Side-chain swaps in a minibinder against a Holliday junction resolvase

The target was the Holliday junction resolvase of Fervidicola ferrireducens.

Target sequence: MEYHFVIPGRPVPAPRMTNKSKFVRPEALRYLEYKEKIGWFAQKSGVTKIDTDIEVECRFFINGGREPDIDKLVKAILDGLNGIAWSDDSKVRRIIAEKLGSKTEYAEVMIREYQLQNR

Starting binder sequence: MSARERLERELERMERLARRFERRGEKLDALRVRFAIQIGEAVLGREGSRELIRLYMEYIRDKYGSSDNPEVRRMARSFLRELRRYVRSQ

Backbone model:
């Protein structure tokens, strides 16, 4: 089983963790909106929960500027798909991620059943 | 004016709207308009799939067409009109 979808727009990184819970931060708002967008495009593309171990492949297309760290971009994808593509992140056994230059900014996501390659 | 040029001008109008929201301190609506601008840029980019563009239009309709803010609703209607025209021209 395999899913493939695109999320339009500049990929948004997960923010640095903070305990400043008494204020709504601008970066937190941006992140929450982006997570909702990830979920929307995943669901409209037919993504449903996979019960097996999972591999996620991400490609992030960015048009210069201050590029977000790839691990924070991956974190955003995993957070946006949690509860949609899997019940919890522990199902994810393999992540393949790539940050690429492009005039058009978007993220490309593939989700598939993970099969042990070493027997 | 070509359908592409009309869509580009629509994105310029949306940019001005986002800046107005920012000046008013309306952070969430400003972010939402800027996310919508990114979708228009994706349409103008090399993602020419009709199915993908139709999906983008569904997103705009779903997320912005029913907004509580009348300025956002008006933007959504105008943007969808220009997106539709652009798709027909392809």
């Amino acid at each position: 089983m395999e899913y493939h979808f695109v999320i339009p727009g500049r990929p948004v990184p997960a923010p640095r963790m903070t305990n400043k819970s008494k204020f709504v931060r601008p970066e937190a708002l941006r992140y929450l909106e982006y997570k909702e967008k990830i979920g929307w495009f995943a669901q409209k593309s037919g993504v449903t929960k996979i019960d097996t171990d999972i591999e996620v492949e991400c490609r992030f297309f960015i048009n210069g500027g201050r590029e977000p760290d790839i691990d924070k971009l991956v974190k955003a994808i995993l957070d946006g798909l949690n509860g949609i593509a899997w019940s919890d992140d522990s199902k994810v056994r393999r992540i393949i991620a790539e940050k690429l230059g492009s005039k058009t900014e978007y993220a490309e996501v593939m989700i598939r059943e993970y099969q042990l390659q070493n027997r | 004016m070509s359908a592409r040029e009309r869509l580009e001008r629509e994105l310029e109008r949306m940019e001005r709207l986002a800046r107005r929201f920012e000046r008013r301190g309306e952070k969430l609506d400003a972010l939402r308009v800027r996310f919508a601008i990114q979708i228009g840029e994706a349409v103008l980019g090399r993602e020419g799939s009709r199915e993908l563009i139709r999906l983008y239009m569904e997103y705009i309709r779903d997320k912005y067409g029913s907004s509580d803010n009348p300025e956002v609703r008006r933007m959504a209607r105008s943007f969808l009109r220009e997106l539709r025209r652009y798709v027909r021209s392809q």

All structures and binding changes described here were predicted by computation, not observed in experiments.

1. The binder was altered by E58L, replacing a helix 3 glutamate that lay against target W40. Its predicted grip on the target was greatly loosened. No reliable bound arrangement emerged, suggesting that a hydrophobic side chain could not stand in for glutamate, even beside an aromatic ring.

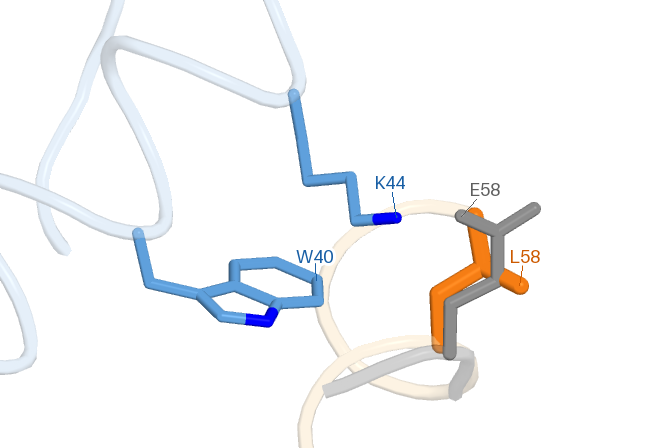
E58L beside target W40 and K44, with the old side chain in gray, the new one in orange and target residues in blue. Throughout, dashed lines are the polar contacts of just the one model drawn; the text goes by what most predictions agree on, which may be fewer bonds.

2. The swap Y59L removed a helix 3 tyrosine that rested on target K37, W40 and F41. Carrying it, the binder was predicted to bind far worse than the running best, still the starting design. The complex could not be modelled with confidence, perhaps because leucine was too small to span those three side chains.

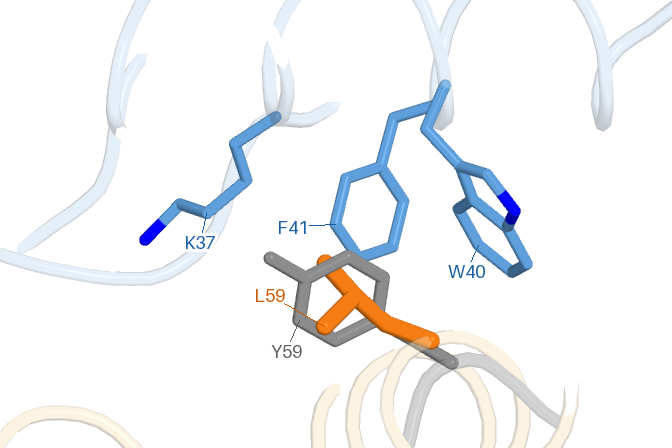
Binder Y59L with target K37, W40 and F41.

3. Y59M put methionine in place of the same tyrosine, against target K37, W40 and F41. The variant was classified as strongly reducing predicted affinity, and its placement was again uncertain. A longer, more flexible chain apparently could not replace the broad ring and its hydroxyl either.

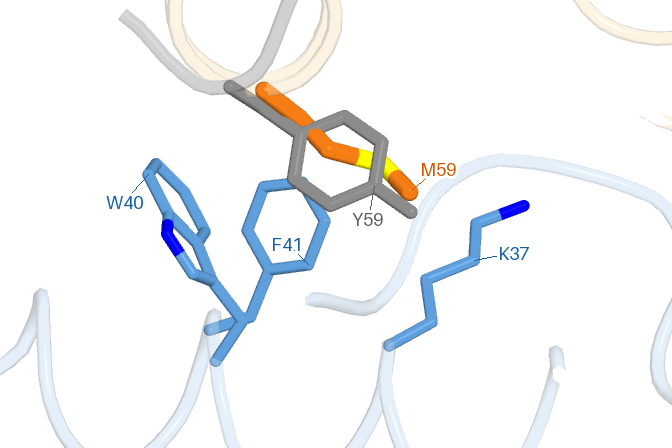
Binder Y59M with target K37, W40 and F41.

4. F35L and Y56L were combined. Binder F35, in helix 2, had touched target R30, E33 and Y34, while Y56, in helix 3, had touched target P8 and F41. The computed outcome was a greatly destabilized complex, with no dependable binding mode. Loss of aromatic surface was a plausible cause, although neither swap was tested alone.

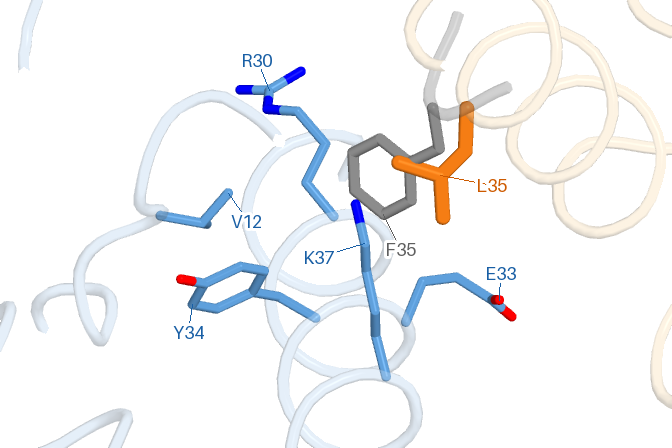
Binder F35L among target V12, R30, E33, Y34 and K37.

5. E47R changed a loop residue with no lasting target contact, and E58N changed the glutamate beside target W40. Together they greatly weakened the modelled grip. No trustworthy contacts could be assigned. The result fitted a need for glutamate at binder position 58, but the loop swap may have contributed.

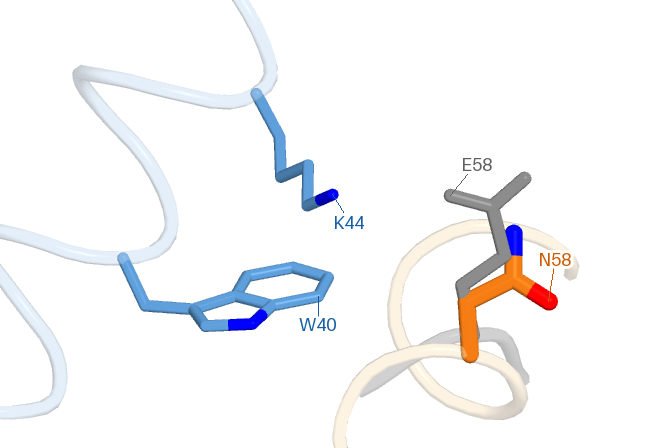
Binder E58N beside target W40 and K44.

6. E58Y replaced the glutamate lying on target W40 with an aromatic residue. With this swap, the binder was expected to bind far worse than the running best. It found no well-defined position on the target, so any ring stacking on offer seemed a poor substitute for the acidic side chain.

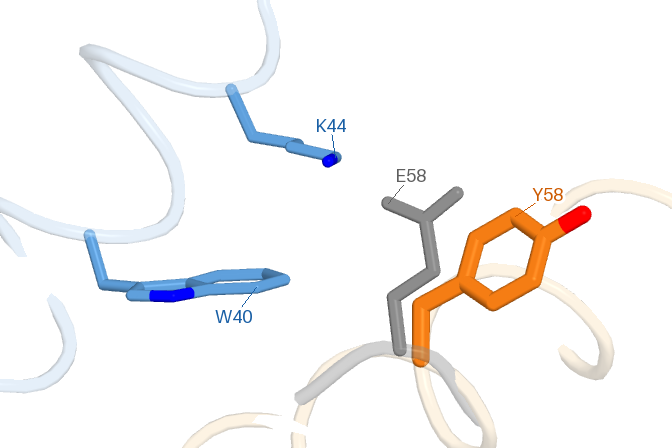
Binder E58Y beside target W40 and K44.

7. Q38E introduced a negative charge in helix 2, where glutamine had touched target G9. The prediction classed the variant as affinity-enhancing. Binder E38 kept that contact and added a hydrogen bond to the backbone of target R10, probably because a carboxylate accepts such bonds more strongly than an amide of similar size. This variant became the running best.

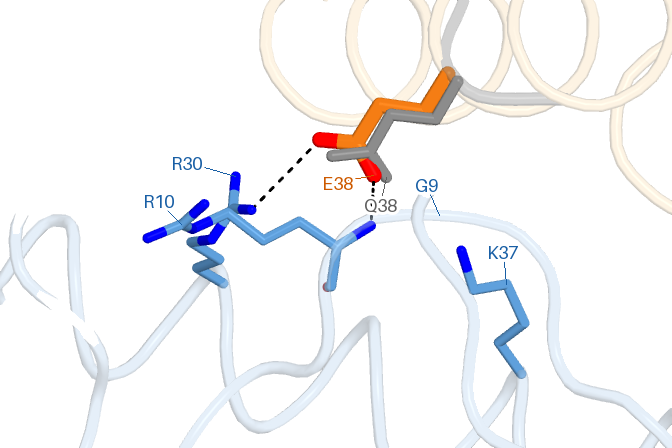
Binder Q38E with target G9, R10, R30 and K37.

8. E58A and K63S shortened two charged residues of helix 3. In the running best, binder E58 lay against target W40 and K44 and formed a salt bridge with the latter, while binder K63 formed one with target E36. The pair was predicted to destabilize the complex severely, and no reliable arrangement remained. Removing both salt bridges was a likely cause, though their shares could not be separated.

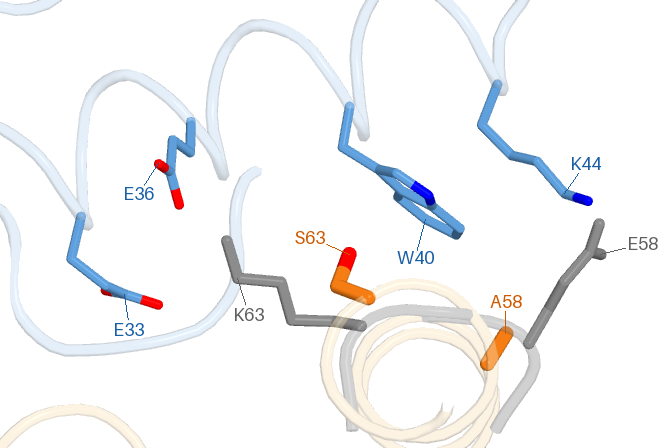
Binder E58A and K63S with target E33, E36, W40 and K44.

9. Helix 2 was altered by L31F and F35H, where leucine had touched target L29 and R30, and phenylalanine had covered target R30, E33 and Y34. The predicted grip became much looser. Binder F31 kept the leucine's partners and reached target E33, but H35 traded the old packing for a hydrogen bond to target K37. Binder R32 also stopped resting on target E33. The polar contact may have been inadequate compensation for the phenyl ring, although extra bulk at position 31 could also have mattered.

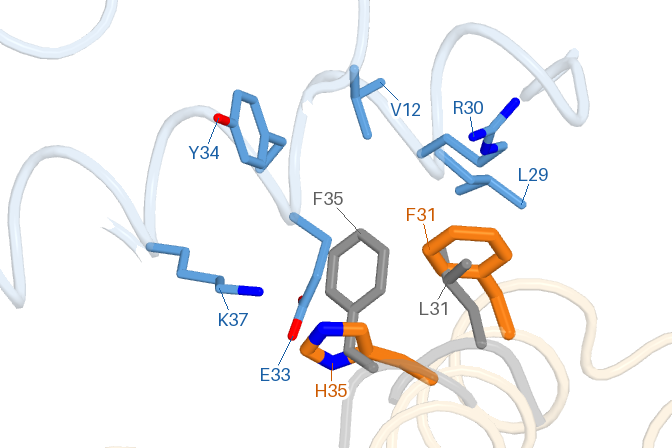
Binder L31F and F35H with target V12, L29, R30, E33, Y34 and K37.

10. K63R exchanged the lysine paired with target E36 for arginine. Carrying it, the binder was predicted to bind worse than the running best. Binder R63 formed salt bridges with both target E33 and E36, so the contacts did not explain the decline.

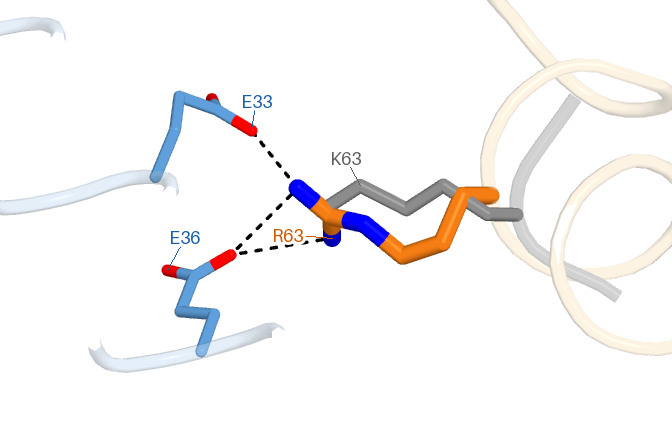
Binder K63R with target E33 and E36.

11. G48F placed a large ring on a loop glycine that had no persistent contact with the target. The variant fell in the class that sharply reduced computed affinity, and it could not be placed with confidence. Glycine permits backbone angles that are unfavorable for other residues, so the swap may have strained the turn between helices 2 and 3.

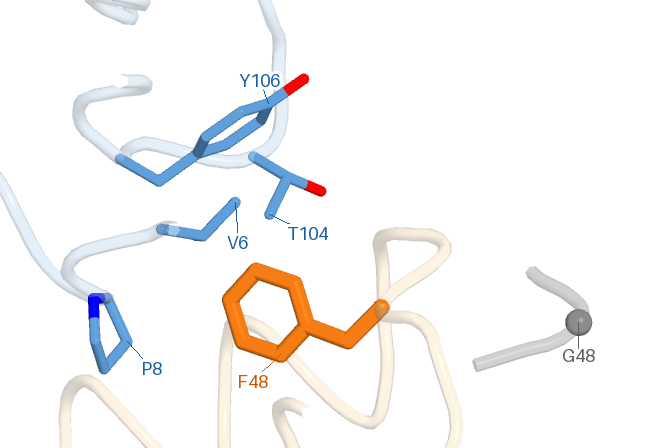
Binder G48F, overlaid on the earlier design's pose, near target V6, P8, T104 and Y106.

12. L31I was paired with Y56A. The leucine had touched target L29 and R30, and the tyrosine target P8 and F41. The predicted outcome was a more stable complex. Binder I31 kept both partners and added target E33, whereas A56 made no lasting contact. Binder F35, I39 and A42 gained packing against target V12, K37 and P8, respectively, while binder E38 lost target G9 and binder L55 lost target W40. Helix 2 appeared to have settled more closely, though neither swap alone could be credited. Both joined Q38E in the new running best.

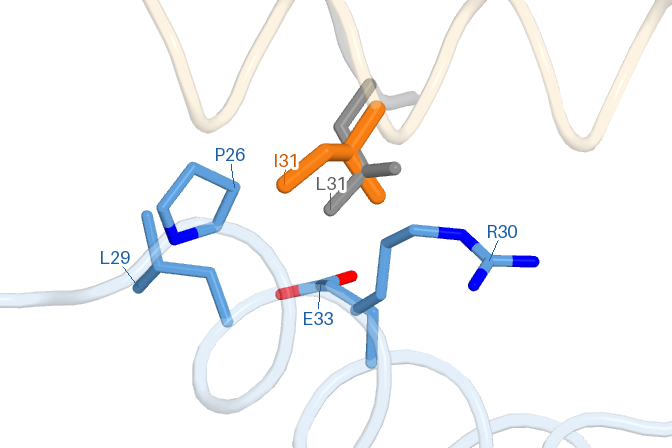
Binder L31I with target P26, L29, R30 and E33.

13. The binder was altered by L55I, at a helix 3 leucine resting on target F41. Its modelled hold slackened greatly. Binder I55 touched target P8 as well as F41, and binder E38 regained target G9. However, binder L28 left target E33, and binder D62 lost its hydrogen bond to target W40. Branching nearer the backbone may have disturbed the fit elsewhere.

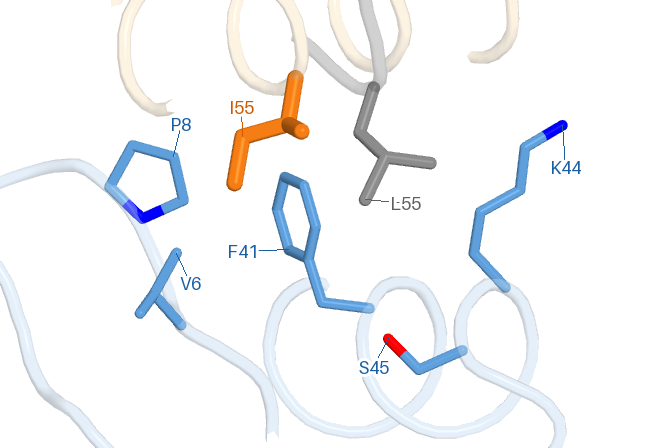
Binder L55I with target V6, P8, F41, K44 and S45.

14. R32H and G45T were made together in helix 2. The arginine had lain against target E33 in a salt bridge, and the glycine had only grazed target T104. This variant was expected to bind worse than the running best. Binder H32 still touched target E33 and hydrogen-bonded to it, and binder T45 formed hydrogen bonds with target T104. These gains apparently did not offset the loss of the salt bridge, of binder F35's contact with target V12 and of binder D62's bond to target W40.

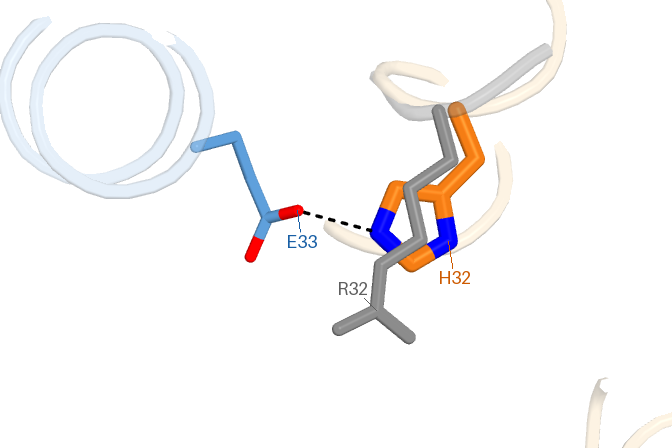
Binder R32H beside target E33.

15. E38R reversed the charge of the residue bonded to the backbone of target R10. The prediction classed it as strongly affinity-reducing. Binder R38 found no steady partner, and the binder shifted: its L28 left target E33, and its F35 exchanged target V12 and R30 for K37. Binder R32 gained a salt bridge to target E36, and the backbone of binder G48 bonded to target T104. Arginine's side chain cannot accept a hydrogen bond as glutamate's does, which probably removed an anchor.

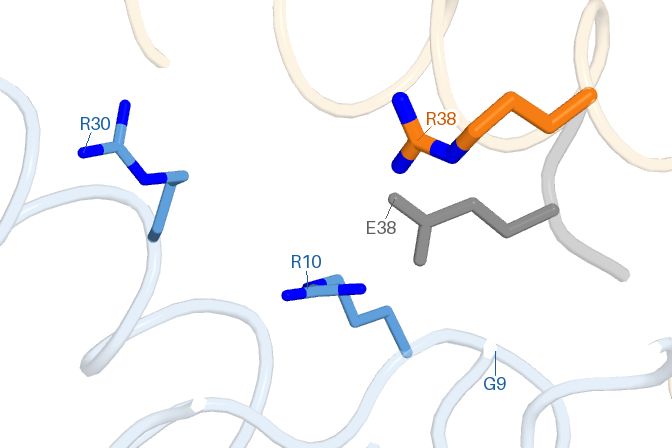
Binder E38R with target G9, R10 and R30.

16. E47K reversed the charge of the loop glutamate, which had no regular target partner. The swap was computed to destabilize the complex. In a shifted arrangement, binder K47 merely brushed target N63, K103 and T104. Binder F35 exchanged target V12 for K37, and the backbone of binder G48 bonded to target T104. Binder L28 and R32 lost their packing on target E33, and binder E38 came close to the like-charged target E105. The cost thus seemed to come from the repositioning.

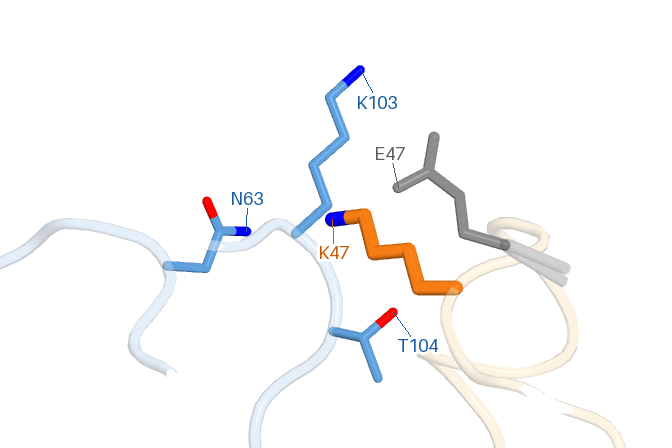
Binder E47K near target N63, K103 and T104, with the earlier binder overlaid on the variant's pose.

17. F35I and K63L replaced the ring covering target V12, R30, E33 and Y34 and the lysine that now lay on target W40. The predicted grip was greatly loosened, and no credible bound arrangement was found. As in the other variants at binder position 35, losing the phenyl ring was a likely factor, but a second swap again prevented firm attribution.

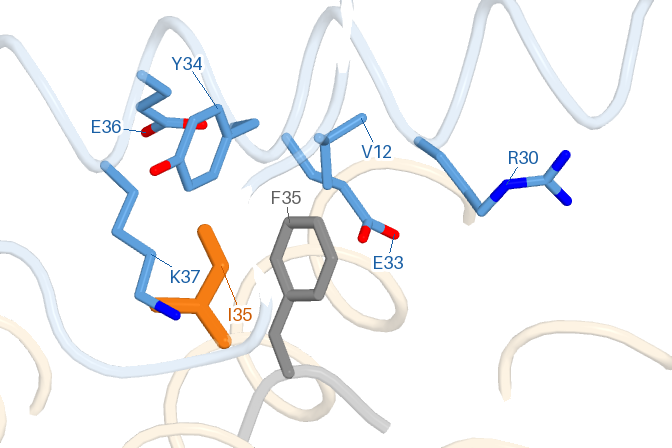
Binder F35I among target V12, R30, E33, Y34, E36 and K37.

The best design overall was variant 12, carrying L31I, Q38E and Y56A. It was predicted to bind far better than the starting design, and its interface was modelled with confidence.

Final binder sequence: MSARERLERELERMERLARRFERRGEKLDAIRVRFAIEIGEAVLGREGSRELIRLAMEYIRDKYGSSDNPEVRRMARSFLRELRRYVRSQ

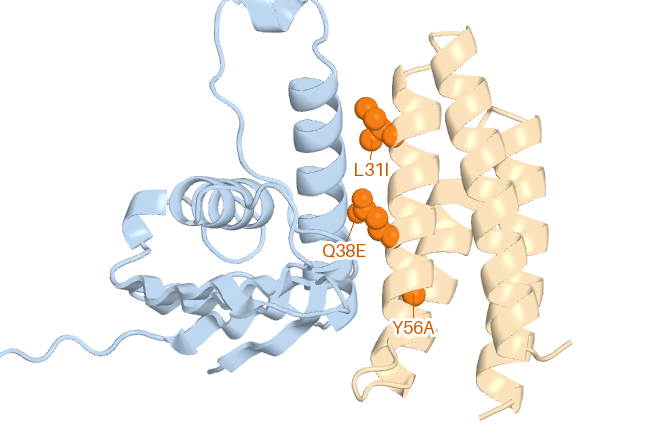
The final complex, with the target in pale blue, the binder in pale orange and the side chains changed by L31I, Q38E and Y56A as orange spheres.

Taken together, the predictions favored a binder with an aromatic residue on each contacting helix: F35 against target V12, R30, E33 and Y34, and Y59 against target K37, W40 and F41. The evidence was more direct for Y59, which was swapped alone. Aliphatic side chains filled in around them, with binder I31 on target L29, R30 and E33, binder L55 on target F41, and binder I39, A42 and L52 on target P8. Alanine sufficed at binder position 56, at least alongside I31. The favored charged residues were glutamate at 38 for the backbone of target R10, glutamate at 58 for target W40 and K44, and probably arginine at 32 for target E33, supported by binder D62 and K63 at target W40.

The predictions argued against replacing either aromatic anchor or binder E58, placing a positive charge at binder position 38 or 47, and adding a bulky ring at loop position 48. Even the conservative L55I and K63R were disfavored despite gaining partners, so preserving the fit of both helices appeared to matter more than adding a local contact.